The target is an ATP-binding protein from Finegoldia.

Target sequence: MYMFKRQFVSDRTIATKNIHTMLRLLRKVVPDDELLYDIRLITNELIFNGLEHGNQFDINKKITFKIKLNDDSIKICVQDEGTGIDYCSNSYFNNDIYVRGRGLFIVSKLADELKIKENCVEAKLLVRPN

Starting minibinder sequence: HKKTDEEWRKIILEQKPEVKKMLEEFFEKMLSGEDLTEEEIEEIYSKLGDPEEYADKALQFGDELGDTDLIEIGALIQLILSMIKMQKKRRAQ

Predicted structure:
Amino acid sequence: MYMFKRQFVSDRTIATKNIHTMLRLLRKVVPDDELLYDIRLITNELIFNGLEHGNQFDINKKITFKIKLNDDSIKICVQDEGTGIDYCSNSYFNNDIYVRGRGLFIVSKLADELKIKENCVEAKLLVRPN
Amino acid sequence: HKKTDEEWRKIILEQKPEVKKMLEEFFEKMLSGEDLTEEEIEEIYSKLGDPEEYADKALQFGDELGDTDLIEIGALIQLILSMIKMQKKRRAQ
């Protein structure tokens, strides 16, 4: 089991650099390009949802980002310092649904499991042998 | 006596090329399926002191300076420590 854990301030440039570095290292451990592409999409959606929706790019609030690699699964966890209710209480009426729900909708279609608890989102990808 | 951030920054920046090379070599060895020796693990601790704190400071300074090599160093330390932990679990059974 490998684990990567990073906490960083709610800045777009810092987040992008940390995501890029993590993916570059993960490519050496996870040789499946399609899985890596899904990891990238999910990671970007979860982190930027936490930056924009949860922390509202407040430099005084941080994102906690974790990836756990098991033999048969990958878990991507993102925690912000928002109220958590914003994930569950997103306005799905009017046009807010397609703006805010797009990221979580994409994650729900790419991940095998999606768990949301307060200000923490965990996506699980099953690793399938080919 | 605990090091200040300025003392940590000086150490980490001075050691950056040597530490990066060491971590990459050990990481590649472990990826090839080979365990690190006790001497190699001791070298990590001797060079870094407290590897967990070293990683935290490298990540912090990498973010502050925009230095992706420092971010990579911090991430490599975390991965290697996880792999060492798994190595020790296998040997304890």

All structures and binding outcomes described here are computational predictions, and none was measured.

The first variant carried L59→E in binder helix 3, where leucine lay against target R6 and hydrogen-bonded to it through the backbone. The predicted effect was negative, and the starting design remained the current lead. No reliable pose emerged to show why an acid fared poorly beside an arginine.

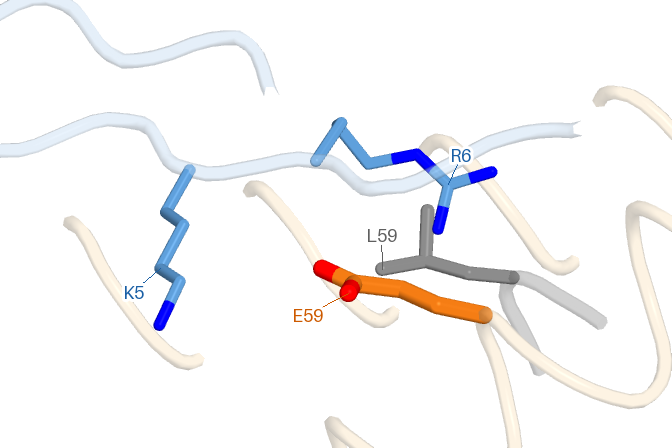
L59→E is shown near target K5 and R6, with the old side chain gray, the new one orange and target residues blue. Throughout, dashed lines are the polar contacts of just the one model drawn; the text follows the consensus of the predictions, so the two can differ.

M86→E replaced a helix 4 methionine that rested on target M1. The mutation was expected to help and joined the current lead. Glutamate only grazed M1, while binder S82 gained contact with target Y2, so the benefit may have come from a small shift in the neighboring helix turn.

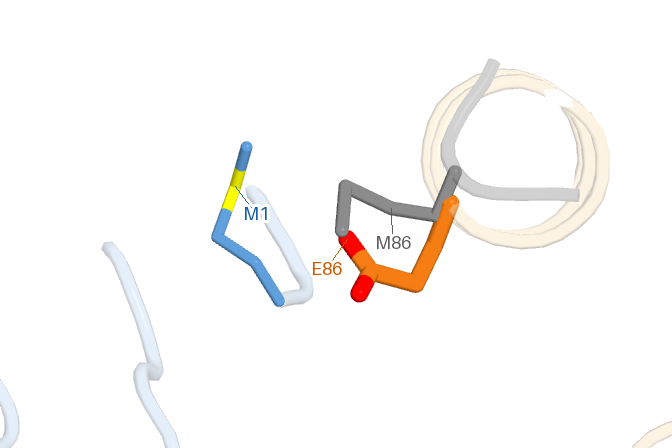
M86→E is shown beside target M1.

L59→D put a shorter acid in place of the leucine lying against target R6. This was predicted to be damaging. Aspartate kept the contact and formed a salt bridge with R6, which suggests that the extra charge pair did not repay the cost of removing water from a carboxylate.

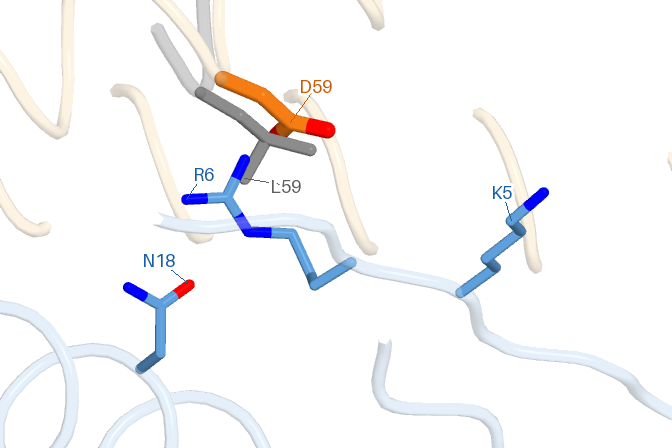
L59→D is shown with target K5, R6 and N18.

In helix 1, L31→Y changed a leucine that touched target K28 and V29. The predicted effect was strongly negative. The complex could not be modelled with confidence, though a large, rigid ring may simply have been a poor fit there.

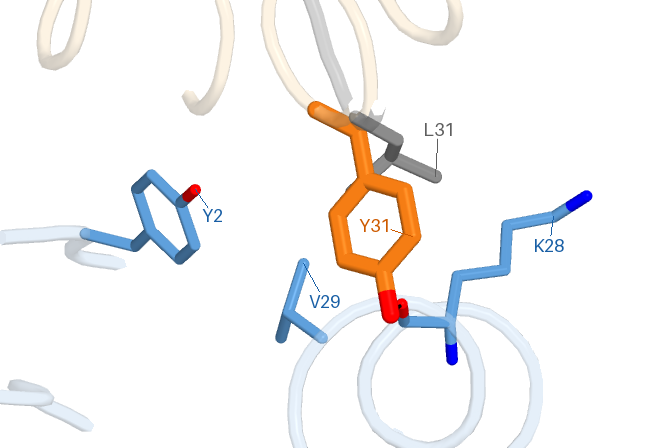
L31→Y is shown with target Y2, K28 and V29.

L59→V/L79→F altered both the leucine at target R6 and a helix 4 leucine that met target L25. Together they were expected to hurt. No dependable pose was obtained, and the loss could not be assigned to either mutation.

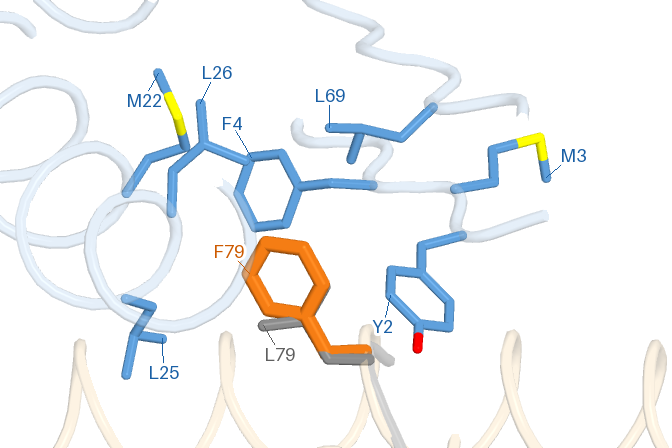
L79→F is shown among target residues including Y2, F4, M22 and L25.

L59→D/S82→W again replaced the leucine at target R6, along with a helix 4 serine that touched target Y2 and hydrogen-bonded to the backbone of target M3. The pair was predicted to be severely damaging, and the binder's placement became uncertain. Since L59→D alone had cost less, tryptophan probably added to the harm by crowding the target strand and removing the serine's hydrogen bond.

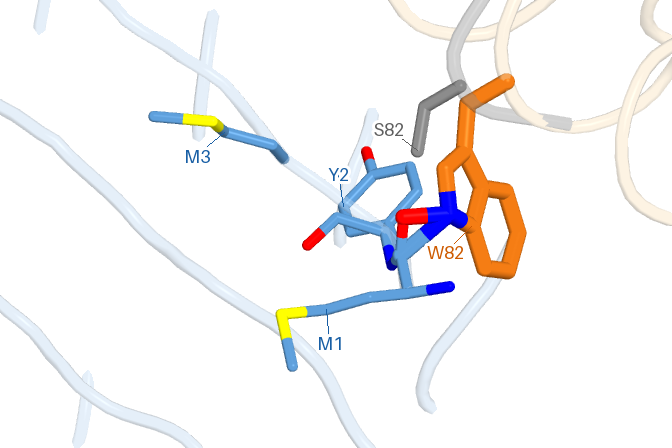
S82→W is shown with target M1, Y2 and M3.

D63→E lengthened a helix 3 aspartate that formed a salt bridge with target R6, touched target I14 and hydrogen-bonded to target N18. It was expected to hurt badly, and no convincing complex resulted. With the charge unchanged, the likely problem was reach: an extra methylene could move the carboxylate out of register with its partners.

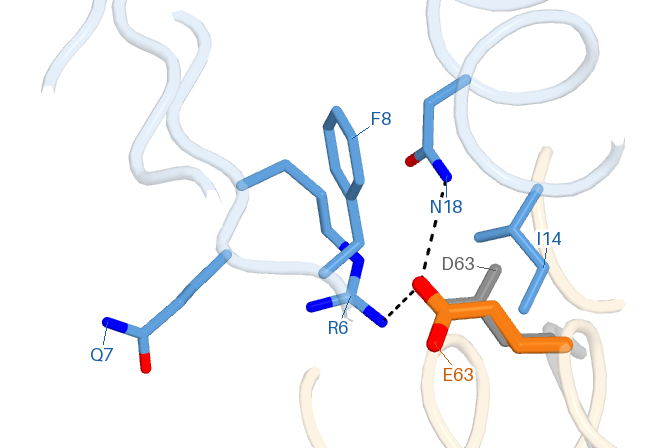
D63→E is shown with target R6, Q7, F8, I14 and N18.

A75→F enlarged a helix 4 alanine that contacted target F4. The predicted effect was strongly positive, and the variant became the current lead. The ring reached target F4, R6, N18 and M22, apparently filling space that a methyl group had left empty. Binder L79 also exchanged its contact with target L25 for Y2 and F4, and binder L31 lost touch with target V29.

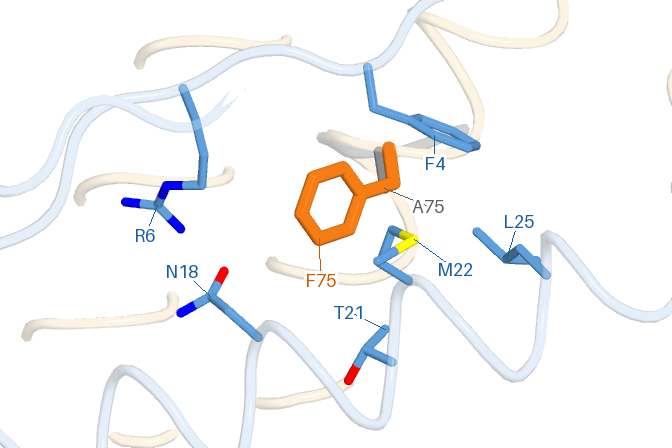
A75→F is shown with target F4, R6, N18, T21, M22 and L25.

D63→N neutralized the aspartate that engaged target R6, I14 and N18. This was predicted to be highly damaging. Asparagine preserved the I14 contact and the N18 hydrogen bond but lost the salt bridge. Taken with D63→E, the result suggested that both charge and length mattered here.

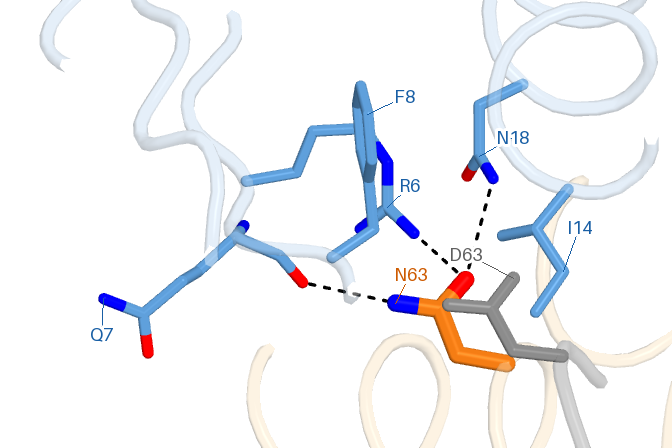
D63→N is shown with target R6, Q7, F8, I14 and N18.

G66→Q/L79→M changed a loop glycine that brushed target K17 and the leucine now lying on target Y2 and F4. The combination was expected to hurt. Glutamine stayed at the fringe of K17, while methionine kept F4 and traded Y2 for target L25 and V29. These contacts did not reveal which mutation was responsible.

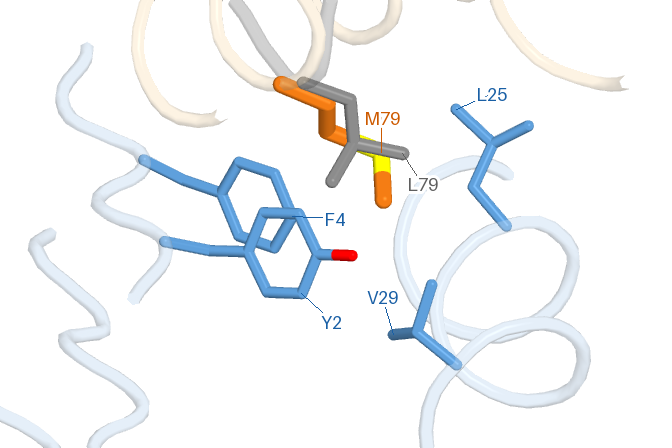
L79→M is shown with target Y2, F4, L25 and V29.

F27→Q/L79→D made polar replacements for a helix 1 phenylalanine against target K28 and V29 and the leucine against target Y2 and F4. The predicted effect was strongly negative, with no trustworthy pose. Loss of hydrophobic packing at either site, or both, was a plausible cause.

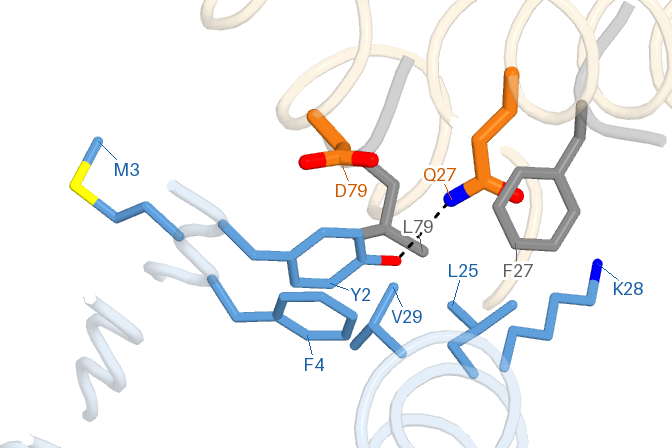
F27→Q/L79→D is shown with target Y2, M3, F4, L25, K28 and V29.

L79→E changed only the leucine touching target Y2 and F4. This was predicted to be very damaging and left the binding arrangement unresolved. A carboxylate was probably ill suited to burial against those aromatic rings.

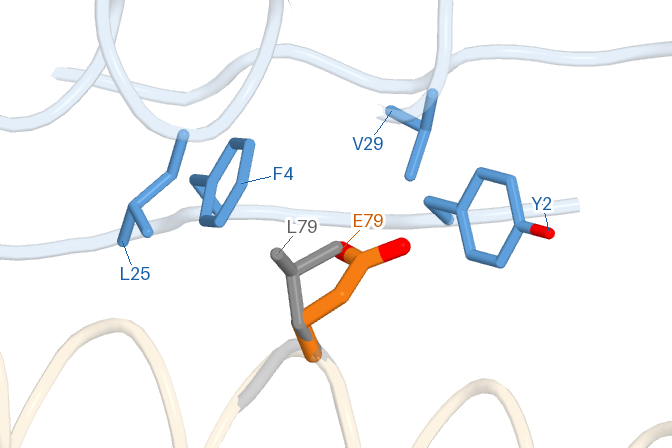
L79→E is laid onto the earlier design's pose, with target Y2, F4, L25 and V29.

H1→M/T68→P altered the binder's first residue, which had no persistent target contact, and a helix 4 threonine that skimmed target K17 and T21. The predicted effect was negative. Neither new residue held a contact, and binder F75 gained one with T21, so the interface offered no clear explanation.

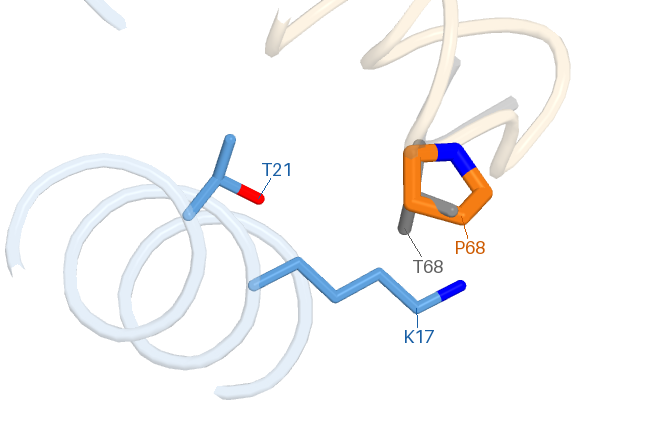
T68→P is shown with target K17 and T21.

M22→V/M83→L replaced two binder methionines, one in helix 1 without a lasting target contact and one in helix 4 against target Y2. The variant was expected to hurt considerably. The contacts did not account for this: valine stayed out of the interface, leucine still met Y2, and binder L79 regained target L25. Disturbed packing within the binder was one possibility.

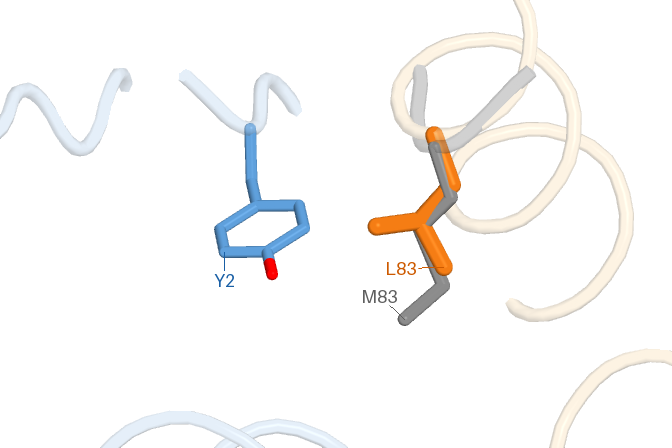
M83→L is shown beside target Y2.

M30→F/L59→G changed a helix 1 methionine with no consistent target contact and the leucine resting on target R6. The pair was predicted to be advantageous, and both mutations entered the current lead. Glycine made a backbone hydrogen bond to R6, whereas binder F30 had no stable target partner. Binder F75 gained contact with target T21, and binder L79 with target L25. The helices may have settled more closely, although neither mutation could be credited separately.

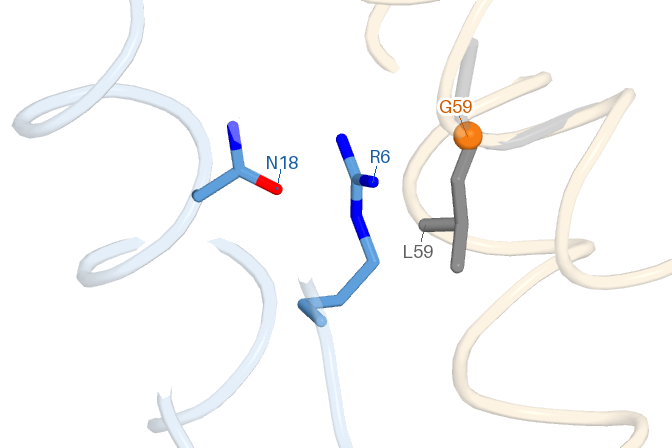
L59→G is shown with target R6 and N18.

T68→P/Q78→N replaced the threonine at the edge of target K17 and T21 and a helix 4 glutamine that touched target F4 and hydrogen-bonded to the backbone of target K5. The predicted effect was positive, making this the current lead. Asparagine kept the hydrogen bond and lay against K5, while proline scarcely reached T21. Binder F27 gained target L25, and binder F30 and L31 gained target V29, whereas binder E72 lost T21 and binder L79 lost L25. The shorter amide may have favored a repositioning toward helix 1, but T68→P had previously appeared with a different partner and background, so neither contribution was isolated.

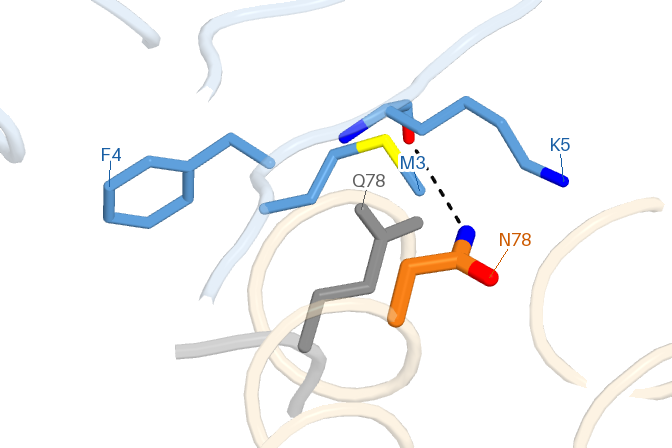
Q78→N is shown with target M3, F4 and K5.

E86→D shortened the glutamate that by now touched target M1 and Y2 and hydrogen-bonded to the M1 backbone. It was predicted to be tolerated, with essentially no change, and the current lead was retained. Aspartate contacted and hydrogen-bonded to Y2, perhaps offsetting what it lost at M1.

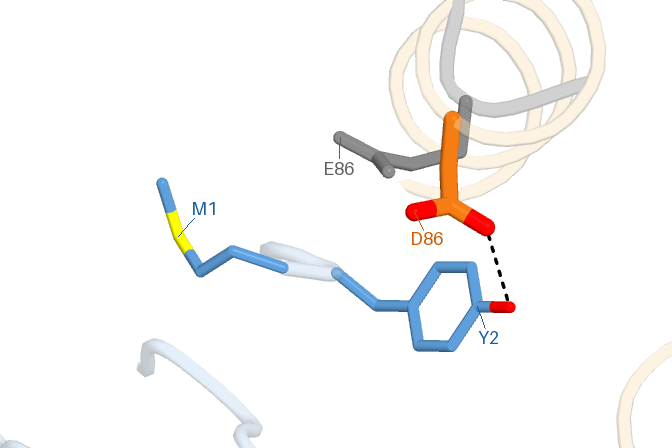
E86→D is shown with target M1 and Y2.

The best design carried M30→F/L59→G/T68→P/A75→F/Q78→N/M86→E. It was predicted to be a large improvement on the start, with a confidently modelled interface.

Final sequence: HKKTDEEWRKIILEQKPEVKKMLEEFFEKFLSGEDLTEEEIEEIYSKLGDPEEYADKAGQFGDELGDPDLIEIGFLINLILSMIKEQKKRRAQ

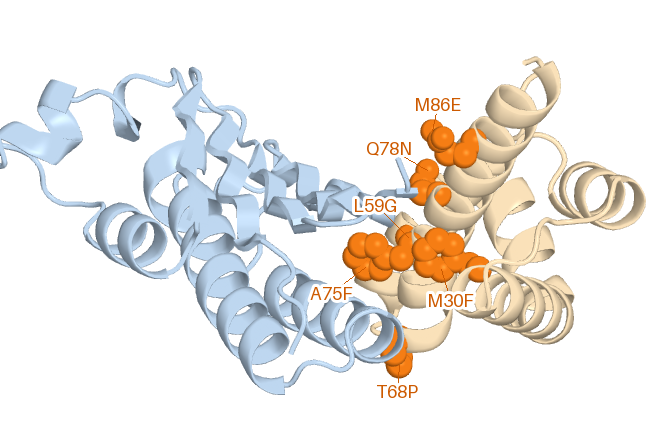
The final complex is shown with the target pale blue, the binder pale orange and the side chains that differ from the start as orange spheres.

The predictions favored a hydrophobic center built around binder F75, whose ring lay among target F4, M22, L25, F65 and their neighbors. Binder F27, F30, L31, L76 and L79 extended this surface across target Y2, F4, L25, K28 and V29, with binder I71 against target N18 and T21 and binder M83 against Y2.

Around that center, the favored side chains were mostly polar. Binder position 63 called for aspartate, pairing with target R6 and N18, and binder E72 formed a salt bridge with target R24, although it was never varied. Binder N78, S82 and E86 hydrogen-bonded to the backbone at the target's N-terminal end, with either acid acceptable at 86. At binder position 59, glycine's backbone bond to R6 appeared sufficient in the presence of F30.

The predictions argued against acids at binder positions 59 and 79, tyrosine at 31, lengthening or neutralizing D63 and, less certainly, a bulky side chain at 82.